# Side-chain changes in an antibody Fv designed against a Weissella universal stress protein

The starting design was a 223-residue antibody Fv, modelled against a largely helical surface of a universal stress protein from Weissella. All structures and outcomes described here were computed, and none was measured.

Target sequence: MVEAKHFKHVLAAVDDSELGQLALVNAIHQAQEDGSKLTILSVFEADQMNVFDYFSKEKNAAAREDVEQALERYRQVAVDAGVPNIETLLSEGEPGEVIVKDVIPSINPDMVVIGSHSQKGAEKYFGSQSSYVANNAPITVMIVR

Starting design: VH: QVQLQESGPGLVKPSETLSLTCTVSGFSLKLHDLHWVRQAPGKGLEWLGVIIKSGLTKYNTPFTSRLTISVDTSKNQFSLKLSSVTAADTAVYYCARENLSALAHWGQGTLVTVSS VL: EIVLTQSPDFQSVTPKEKVTITCRASQSIIRSLHWYQQKPDQSPKLLIKHAKTLESGIPSRFSGSGSGTDFTLTINSLEAEDAATYYCQQDYKWPLTFGQGTKLEIK

The predicted pose of the binder on its target:
């Protein structure tokens, strides 16, 4: 006999793109259904931000504030929807690798929700990121289209 | 829930090394920047330093030769060592975690007195 | 290093009054300015981040404004429980720095 999973901790990879927002609302829906913790993650591309912030923090202050404000807007959407346990997280690197190698092992979610594409300018580029997560994540993956 | 708690000796002799540990729960040390802040009795807040997610450290200028911040993820702890202490190092010491940028989560603080 | 100068150092105020505390930075820090409340024998508590954003769980009587070098924390209708010391803090540039603090006492 096979029973449906009840997810205790949902991870959503979110940005301002249409599919990033669809990932957010679907992750919220799942967390509402199961009473789950929701972690809302945004990932910066690694090759410029992280190292530069360490040496010259001021050079990225405006861009960092913009992303932090966006994460607060995403948190507020989840709060308004009634999700009781919400965490926001900002990481740096390649999105698929960050999710699989860093975030999932560190916070132990049992579901991850991602978009099939990303706003970051490359429609086919992020097909490979979602495929990487689907192939390599040891947990349930929801890819929204 | 996020919790941080400082521990260590409350009394340290001059010229010795002050050693404190912050024990955390409710989050992963690997995903956050971890700070030490102190407050001398009746005085304001003084930032000591940070260990960032990658393991790199930044120290406030007066402390660069005396301060070491380290992390032990297996014990859910990060630590402060301040060498060659004087009475001027008497303070309440706080560990804190950033929430994105700002320091949203603080330990309760522990008083360290430097006295003969 | 960026110096934050708060004003006033001390203010005695009556409940229900509007209170304004200022923080001036020695150079522009855009909006990388945060406000903390510290009650006696307690840890600092984050009130406002990025100059204007109210932290979750903080009463709406607290608000922040400013950008660049001049920042303001406002308490619209002061409550007795607001007796505390208030600090601004910048994270625009290493090292992180705090203002010297503003102590509010309530009559």
């Amino acid at each position: 006999m096979v029973e449906a999973k009840h997810f205790k901790h949902v991870l959503a990879a979110v940005d301002d793109s249409e599919l990033g927002q669809l990932a957010l609302v679907n992750a919220i829906h799942q967390a509402q259904e199961d009473g789950s913790k929701l972690t809302i993650l945004s990932v910066f591309e690694a090759d410029q931000m992280n190292v530069f912030d360490y040496f010259s923090k001021e050079k990225n202050a405006a861009a960092r504030e913009d992303v932090e404000q966006a994460l607060e807007r995403y948190r507020q959407v989840a709060v308004d929807a009634g999700v009781p346990n919400i965490e926001t997280l900002l990481s740096e690197g390649e999105p698929g690798e960050v999710i699989v190698k860093d975030v999932i092992p560190s916070i132990n979610p049992d579901m991850v929700v991602i978009g099939s594409h990303s706003q970051k300018g490359a429609e086919k580029y992020f097909g490979s990121q979602s495929s990487y997560v689907a192939n390599n994540a040891p947990i349930t993956v929801m890819i929204v289209r | 829930q996020v919790q941080l708690q400082e521990s260590g000796p409350g009394l340290v002799k001059p010229s010795e090394t002050l050693s404190l540990t912050c024990t955390v729960s409710g989050f992963s040390l690997k995903l956050h920047d971890l700070h030490w802040v102190r407050q001398a009795p009746g005085k304001g807040l003084e930032w000591l330093g940070v260990i960032i997610k990658s393991g790199l450290t930044k120290y406030n200028t007066p402390f660069t030769s005396r301060l070491t911040i380290s992390v032990d993820t297996s014990k859910n702890q990060f630590s402060l060592k301040l060498s060659s202490v004087t009475a001027a190092d008497t303070a309440v010491y706080y560990c804190a975690r950033e929430n994105l940028s700002a320091l949203a989560h603080w330990g309760q603080g522990t008083l360290v007195t430097v006295s003969s | 290093e960026i110096v934050l100068t708060q004003s006033p150092d001390f203010q005695s105020v009556t409940p229900k009054e509007k209170v304004t505390i200022t923080c001036r930075a020695s150079q522009s820090i855009i909006r990388s300015l945060h406000w903390y409340q510290q009650k006696p024998d307690q840890s600092p508590k984050l009130l406002i981040k990025h100059a204007k954003t109210l932290e979750s769980g903080i009463p709406s009587r607290f608000s922040g404004s400013g950008s660049g070098t001049d920042f303001t924390l406002t308490i619209n209708s002061l409550e007795a429980e607001d007796a505390a010391t208030y600090y601004c803090q910048q994270d625009y540039k290493w090292p992180l720095t705090f203002g010297q603090g503003t102590k509010l006492e309530i009559k």

Binder residues carry the prefix H: (heavy chain) or L: (light chain), and target residues carry none. Numbering is sequential along each chain rather than by an antibody scheme.

The light chain lay along an acidic target helix, with L:Y92 and L:K93 against E58, L:R31 paired with E65, and L:H50 hydrogen-bonded to E68. H:L100 and H:S101 also met E68. H:L56, H:T57, H:K58 and L:W94 gathered around Y54, while H:S28 and H:L31 reached S106. Each round was compared with the parent sequence, the best design up to that point.

## Round 1: H:K58E/H:L103I

H:K58, in CDR-H2, rested against Y54, whereas H:L103, in CDR-H3, had no persistent target contact. Per the model, H:K58E/H:L103I probably left recognition of the target intact, and the parent sequence was retained.

H:E58 still met Y54, although H:L56 no longer did, and H:I103 remained uninvolved. The tolerated charge reversal suggested that heavy position 58 did not require a positive charge.

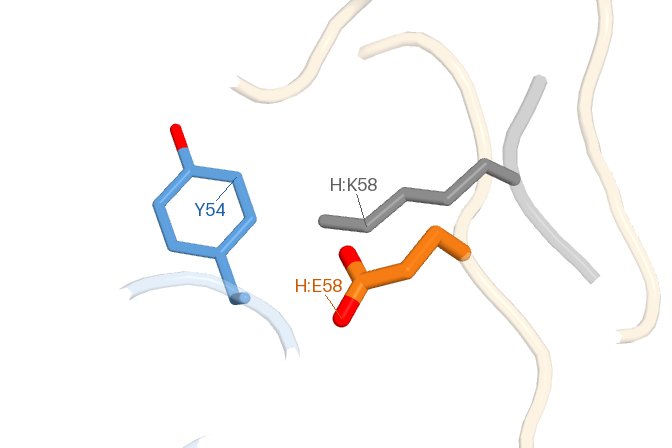
H:K58E beside target Y54, with the old side chain in gray, the new one in orange and the target in blue. These views use one predicted model apiece and draw its polar contacts as dashes; a bond that most other predictions lack is treated as absent in the text.

## Round 2: H:K30N/H:H32K

In CDR-H1, H:K30 grazed S106 and H:H32 grazed L89. With H:K30N/H:H32K in place, predicted binding fell sharply, and the pair was discarded.

H:N30 made no lasting contact, and H:K32 formed a salt bridge with D102. The binder shifted, gaining CDR-H3 contacts with R64, L90 and S91, but H:S28 lost S106 and H:L31 lost both L89 and S106. The new interactions apparently did not compensate for the displaced ones.

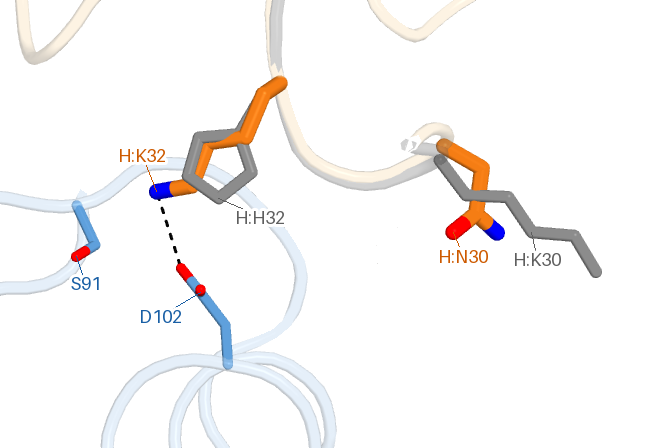
H:H32K and H:K30N near target S91 and D102, with the old binder superposed on the new pose.

## Round 3: H:K58V/L:H50R

H:K58 contacted Y54, and L:H50, in CDR-L2, hydrogen-bonded to E68. Following H:K58V/L:H50R, modelled binding was enhanced, and this variant became the parent sequence.

H:V58 stayed against Y54, while L:R50 lay along E65 and E68 and formed a salt bridge with the latter. L:I30 gained contacts with A61 and A62, and L:W94 settled against Y54. A long cation plausibly suited the acidic helix, and valine the aromatic ring, but their contributions were not separated.

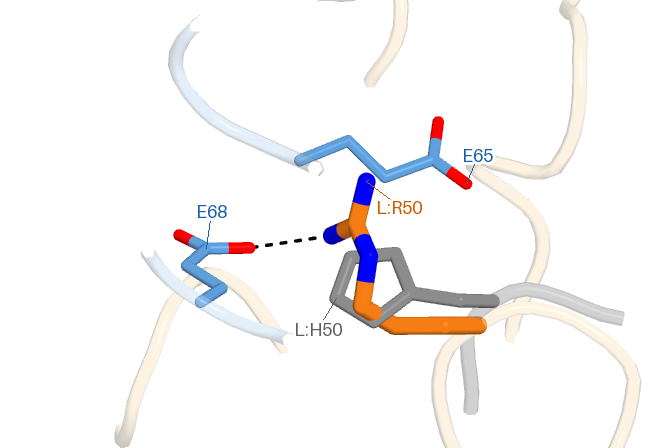
L:H50R with target E65 and E68.

## Round 4: H:N99H

H:N99, in CDR-H3, made only marginal contact with T88. The prediction was that introducing H:N99H would improve binding, and the change was carried forward.

H:H99 pressed against T88 and hydrogen-bonded to it, while H:L100 lost contact with L71. The imidazole ring probably bridged the gap to this target strand better than the smaller amide.

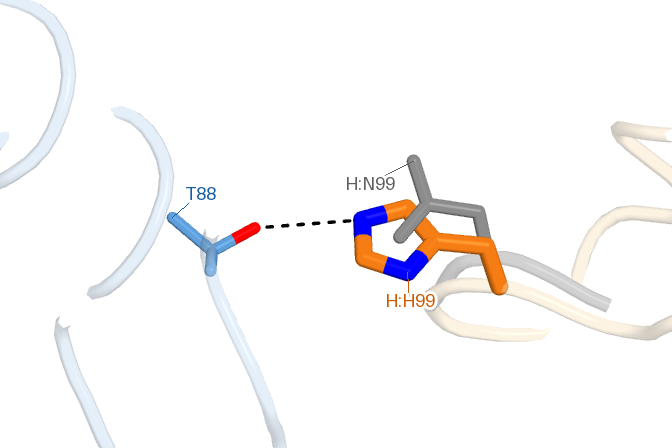
H:N99H with target T88.

## Round 5: H:K53N/L:R50E

H:K53, in CDR-H2, formed a salt bridge with E92, and L:R50 formed another with E68 while touching E65. Under H:K53N/L:R50E, computed target engagement was greatly reduced relative to the parent sequence, which was kept.

The variant could not be placed reliably on the target. Removing two cations and setting a carboxylate beside the acidic helix probably spoiled charge complementarity, although neither change was tested alone.

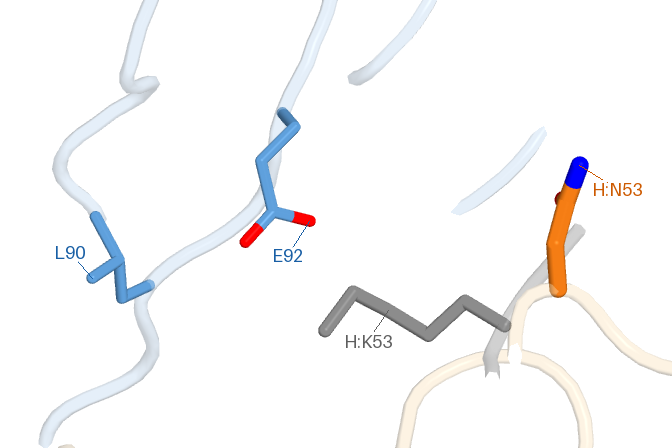
H:K53N near target L90 and E92, with the variant superposed on the earlier pose.

## Round 6: H:E98S

H:E98, in CDR-H3, had no consistent contact with the target. Per the model, H:E98S probably impaired recognition severely, and it was not kept.

No dependable binding geometry emerged, and direct contacts did not explain the loss. The glutamate may have supported the conformation of its loop.

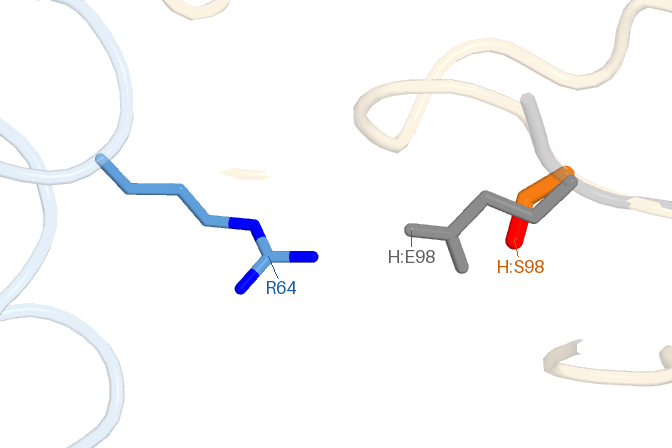
H:E98S near target R64, with the variant overlaid on the earlier pose.

## Round 7: H:L100T/L:R31A

H:L100 lay against E68 and L90, and L:R31, in CDR-L1, formed a salt bridge with E65. With H:L100T/L:R31A in place, expected binding dropped steeply, so the parent sequence stood.

The position of the binder became uncertain. Shortening both side chains may have removed too much contact with the helix, but the loss could not be assigned to either.

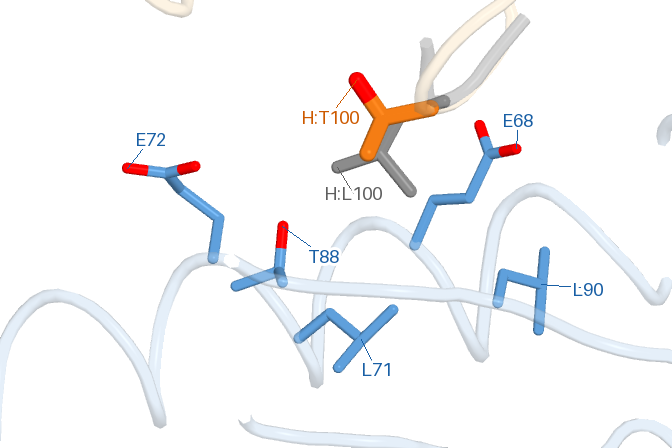
H:L100T with target E68, L71, E72, T88 and L90.

## Round 8: H:I52S/L:R31H

H:I52, in CDR-H2, only brushed M49, while L:R31 lay against E65 as an ion pair. Following H:I52S/L:R31H, predicted binding was enhanced, and both changes entered the parent sequence.

H:S52 contacted Y54, and L:H31 stayed against E65, now with a hydrogen bond. H:V58 and L:W94 gained F55, and L:D91 gained K57. The smaller residues may together have allowed closer seating around Y54 and F55, and a salt bridge to E65 appeared dispensable.

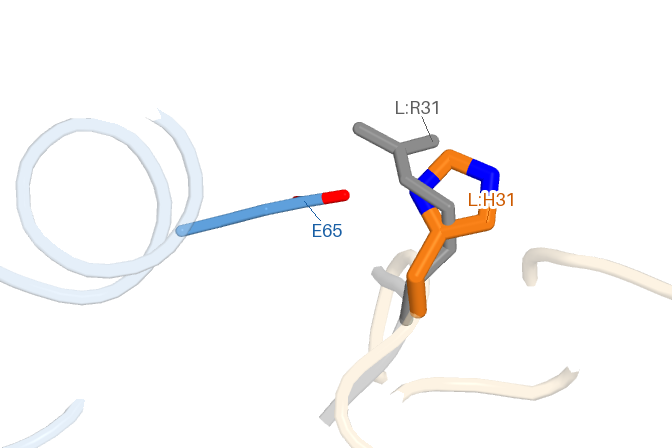
L:R31H with target E65.

## Round 9: L:I30Y

L:I30, in CDR-L1, rested on A61. Introducing L:I30Y was expected to leave binding about the same, and isoleucine was retained.

L:Y30 covered A61, A62 and E65 and hydrogen-bonded to E65. These added contacts brought no evident benefit, perhaps because they were offset by the cost of taking polar groups out of water.

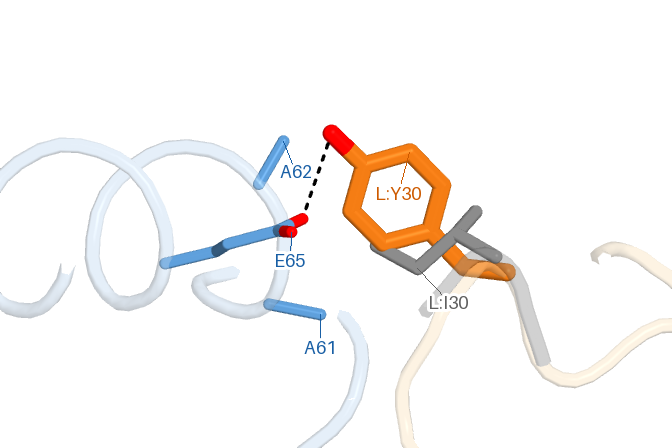
L:I30Y with target A61, A62 and E65.

## Round 10: H:S101D/L:H31T

H:S101, in CDR-H3, hydrogen-bonded to E68, as L:H31 did to E65. The computed effect of H:S101D/L:H31T was reduced engagement relative to the parent sequence, and neither change was adopted.

H:D101 formed a salt bridge with R64 but sat close to the like-charged E68. L:T31 preserved the hydrogen bond to E65 without the packing. L:R50 gained packing against E68, but the contacts of H:L100 with E72 and L:I30 with A61 disappeared, as did the salt bridge between L:D91 and K57. Repulsion or crowding at E68 may have contributed, alongside the looser contact with E65.

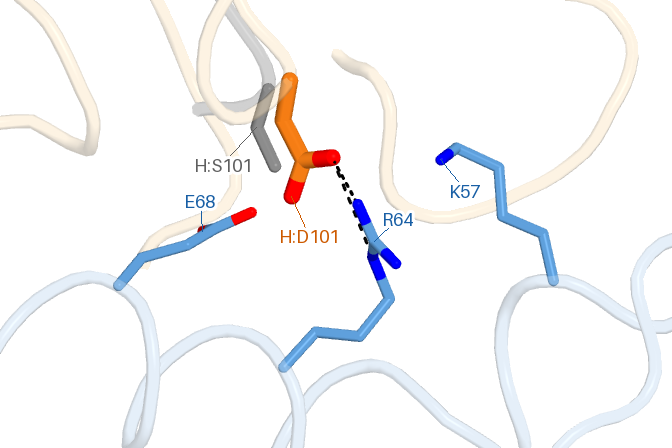
H:S101D with target K57, R64 and E68.

## Round 11: H:L31H/L:Y92N

H:L31 nestled among L89, D102, V103 and S106. L:Y92, in CDR-L3, lay against E58 and A61 and shared a backbone hydrogen bond with E58. Per the model, H:L31H/L:Y92N probably impaired recognition greatly, and the pair was dropped.

No trustworthy arrangement of the complex was obtained. Both changes introduced more polar side chains, so lost nonpolar packing at either site was a plausible cause.

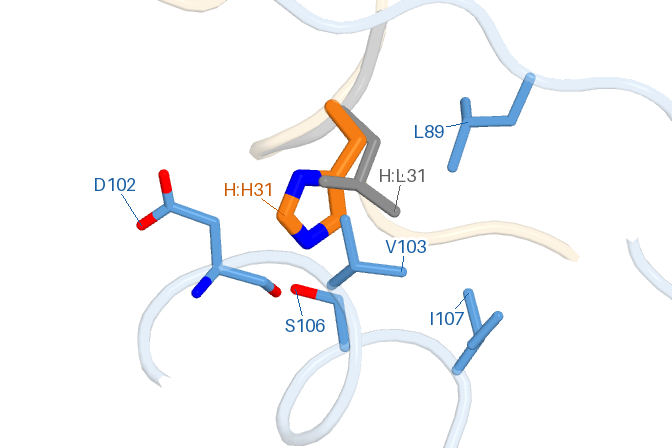
H:L31H near target L89, D102, V103, S106 and I107, with the variant superposed on the earlier pose.

## Round 12: H:S101M

H:S101, hydrogen-bonded to E68, was here changed alone. With H:S101M in place, modelled binding fell far below that of the parent sequence, and serine was kept.

H:M101 lay against R64 and E68 without the hydrogen bond. The interactions with E72, A61 and K57 that disappeared in round 10 were lost again, suggesting that a larger residue here disturbed the seating of both chains.

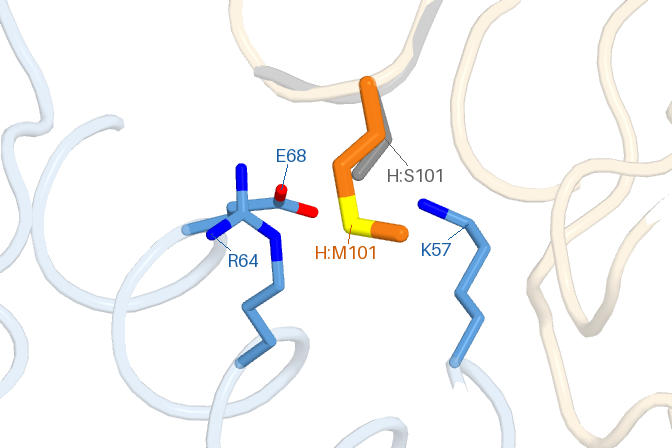
H:S101M with target K57, R64 and E68.

## Round 13: H:K53R/L:L96Y

H:K53 paired with E92, and L:L96, in CDR-L3, scarcely reached K57. Following H:K53R/L:L96Y, predicted binding was reduced, and the parent sequence was unchanged.

H:R53 hydrogen-bonded to the L90 backbone instead of pairing with E92, and H:L56 gained V51. L:Y96 met K57 and hydrogen-bonded to it, while L:D91 lost its packing and salt bridge with that lysine. Exchanging these ion pairs for hydrogen bonds was probably unfavorable, though the changes were not examined separately.

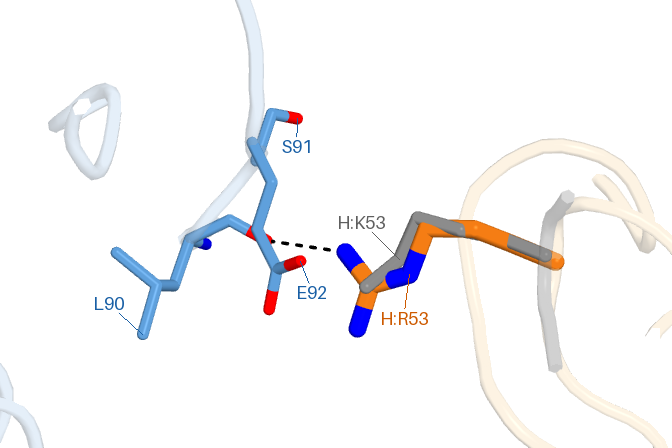
H:K53R with target L90, S91 and E92.

## Round 14: H:V58P/H:S101R

H:V58 contacted Y54 and F55, and H:S101 hydrogen-bonded to E68. Introducing H:V58P/H:S101R was predicted to weaken binding greatly, and the variant was set aside.

H:P58 kept both aromatic contacts. H:R101 lay against R64 and formed a salt bridge with E68, while L:R50 left E65 and E68 for E72, and L:I30 lost A61. The bulky arginine may have displaced L:R50, although proline could also have strained the CDR-H2 backbone.

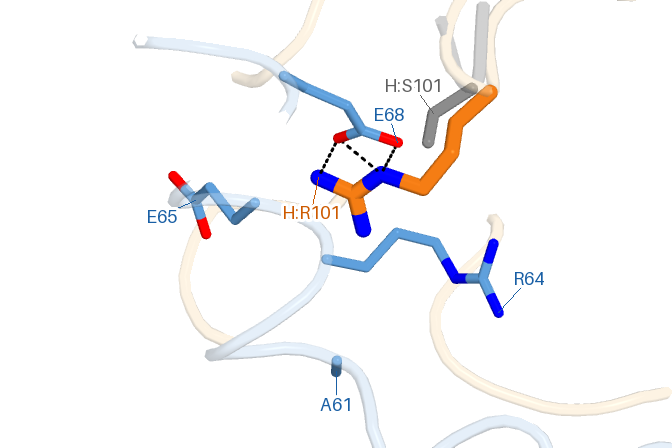
H:S101R with target A61, R64, E65 and E68.

## Final design: H:I52S/H:K58V/H:N99H/L:R31H/L:H50R

The best design was that of round 8, which included the changes from rounds 3 and 4. It was predicted to bind far better than the starting design, and its interface was modelled with confidence.

Final sequence: VH: QVQLQESGPGLVKPSETLSLTCTVSGFSLKLHDLHWVRQAPGKGLEWLGVISKSGLTVYNTPFTSRLTISVDTSKNQFSLKLSSVTAADTAVYYCAREHLSALAHWGQGTLVTVSS VL: EIVLTQSPDFQSVTPKEKVTITCRASQSIIHSLHWYQQKPDQSPKLLIKRAKTLESGIPSRFSGSGSGTDFTLTINSLEAEDAATYYCQQDYKWPLTFGQGTKLEIK

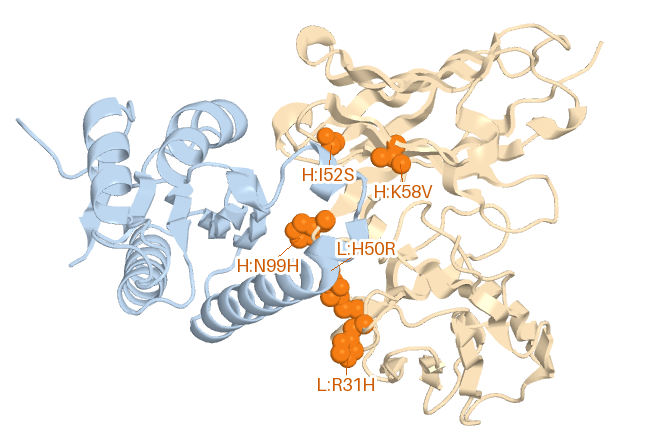
The final complex, with the target in pale blue, the binder in pale orange and side chains differing from the start as orange spheres.

Along the acidic helix, the predictions favored a cation at L:R50 for E68, a hydrogen-bonding ring at L:H31 for E65, and a small hydroxyl side chain at H:S101, with packing from H:L100 and L:Y92. Around Y54 and F55, they favored compact residues at H:S52 and H:V58 beside the hydrophobic H:L56 and L:W94. Elsewhere, the preferred design had a polar ring at H:H99 against T88, a nonpolar H:L31 against L89 and V103, and salt bridges from H:K53 to E92 and L:D91 to K57. Several of these preferences rested on paired changes or on contacts alone.

The predictions disfavored larger residues at H:S101 and serine in place of H:E98, despite that glutamate's lack of steady target contact. Paired changes also argued against acidic side chains facing E68 and against more polar replacements at the packing positions. Added contacts alone were no guide to improvement, particularly when they displaced existing ones.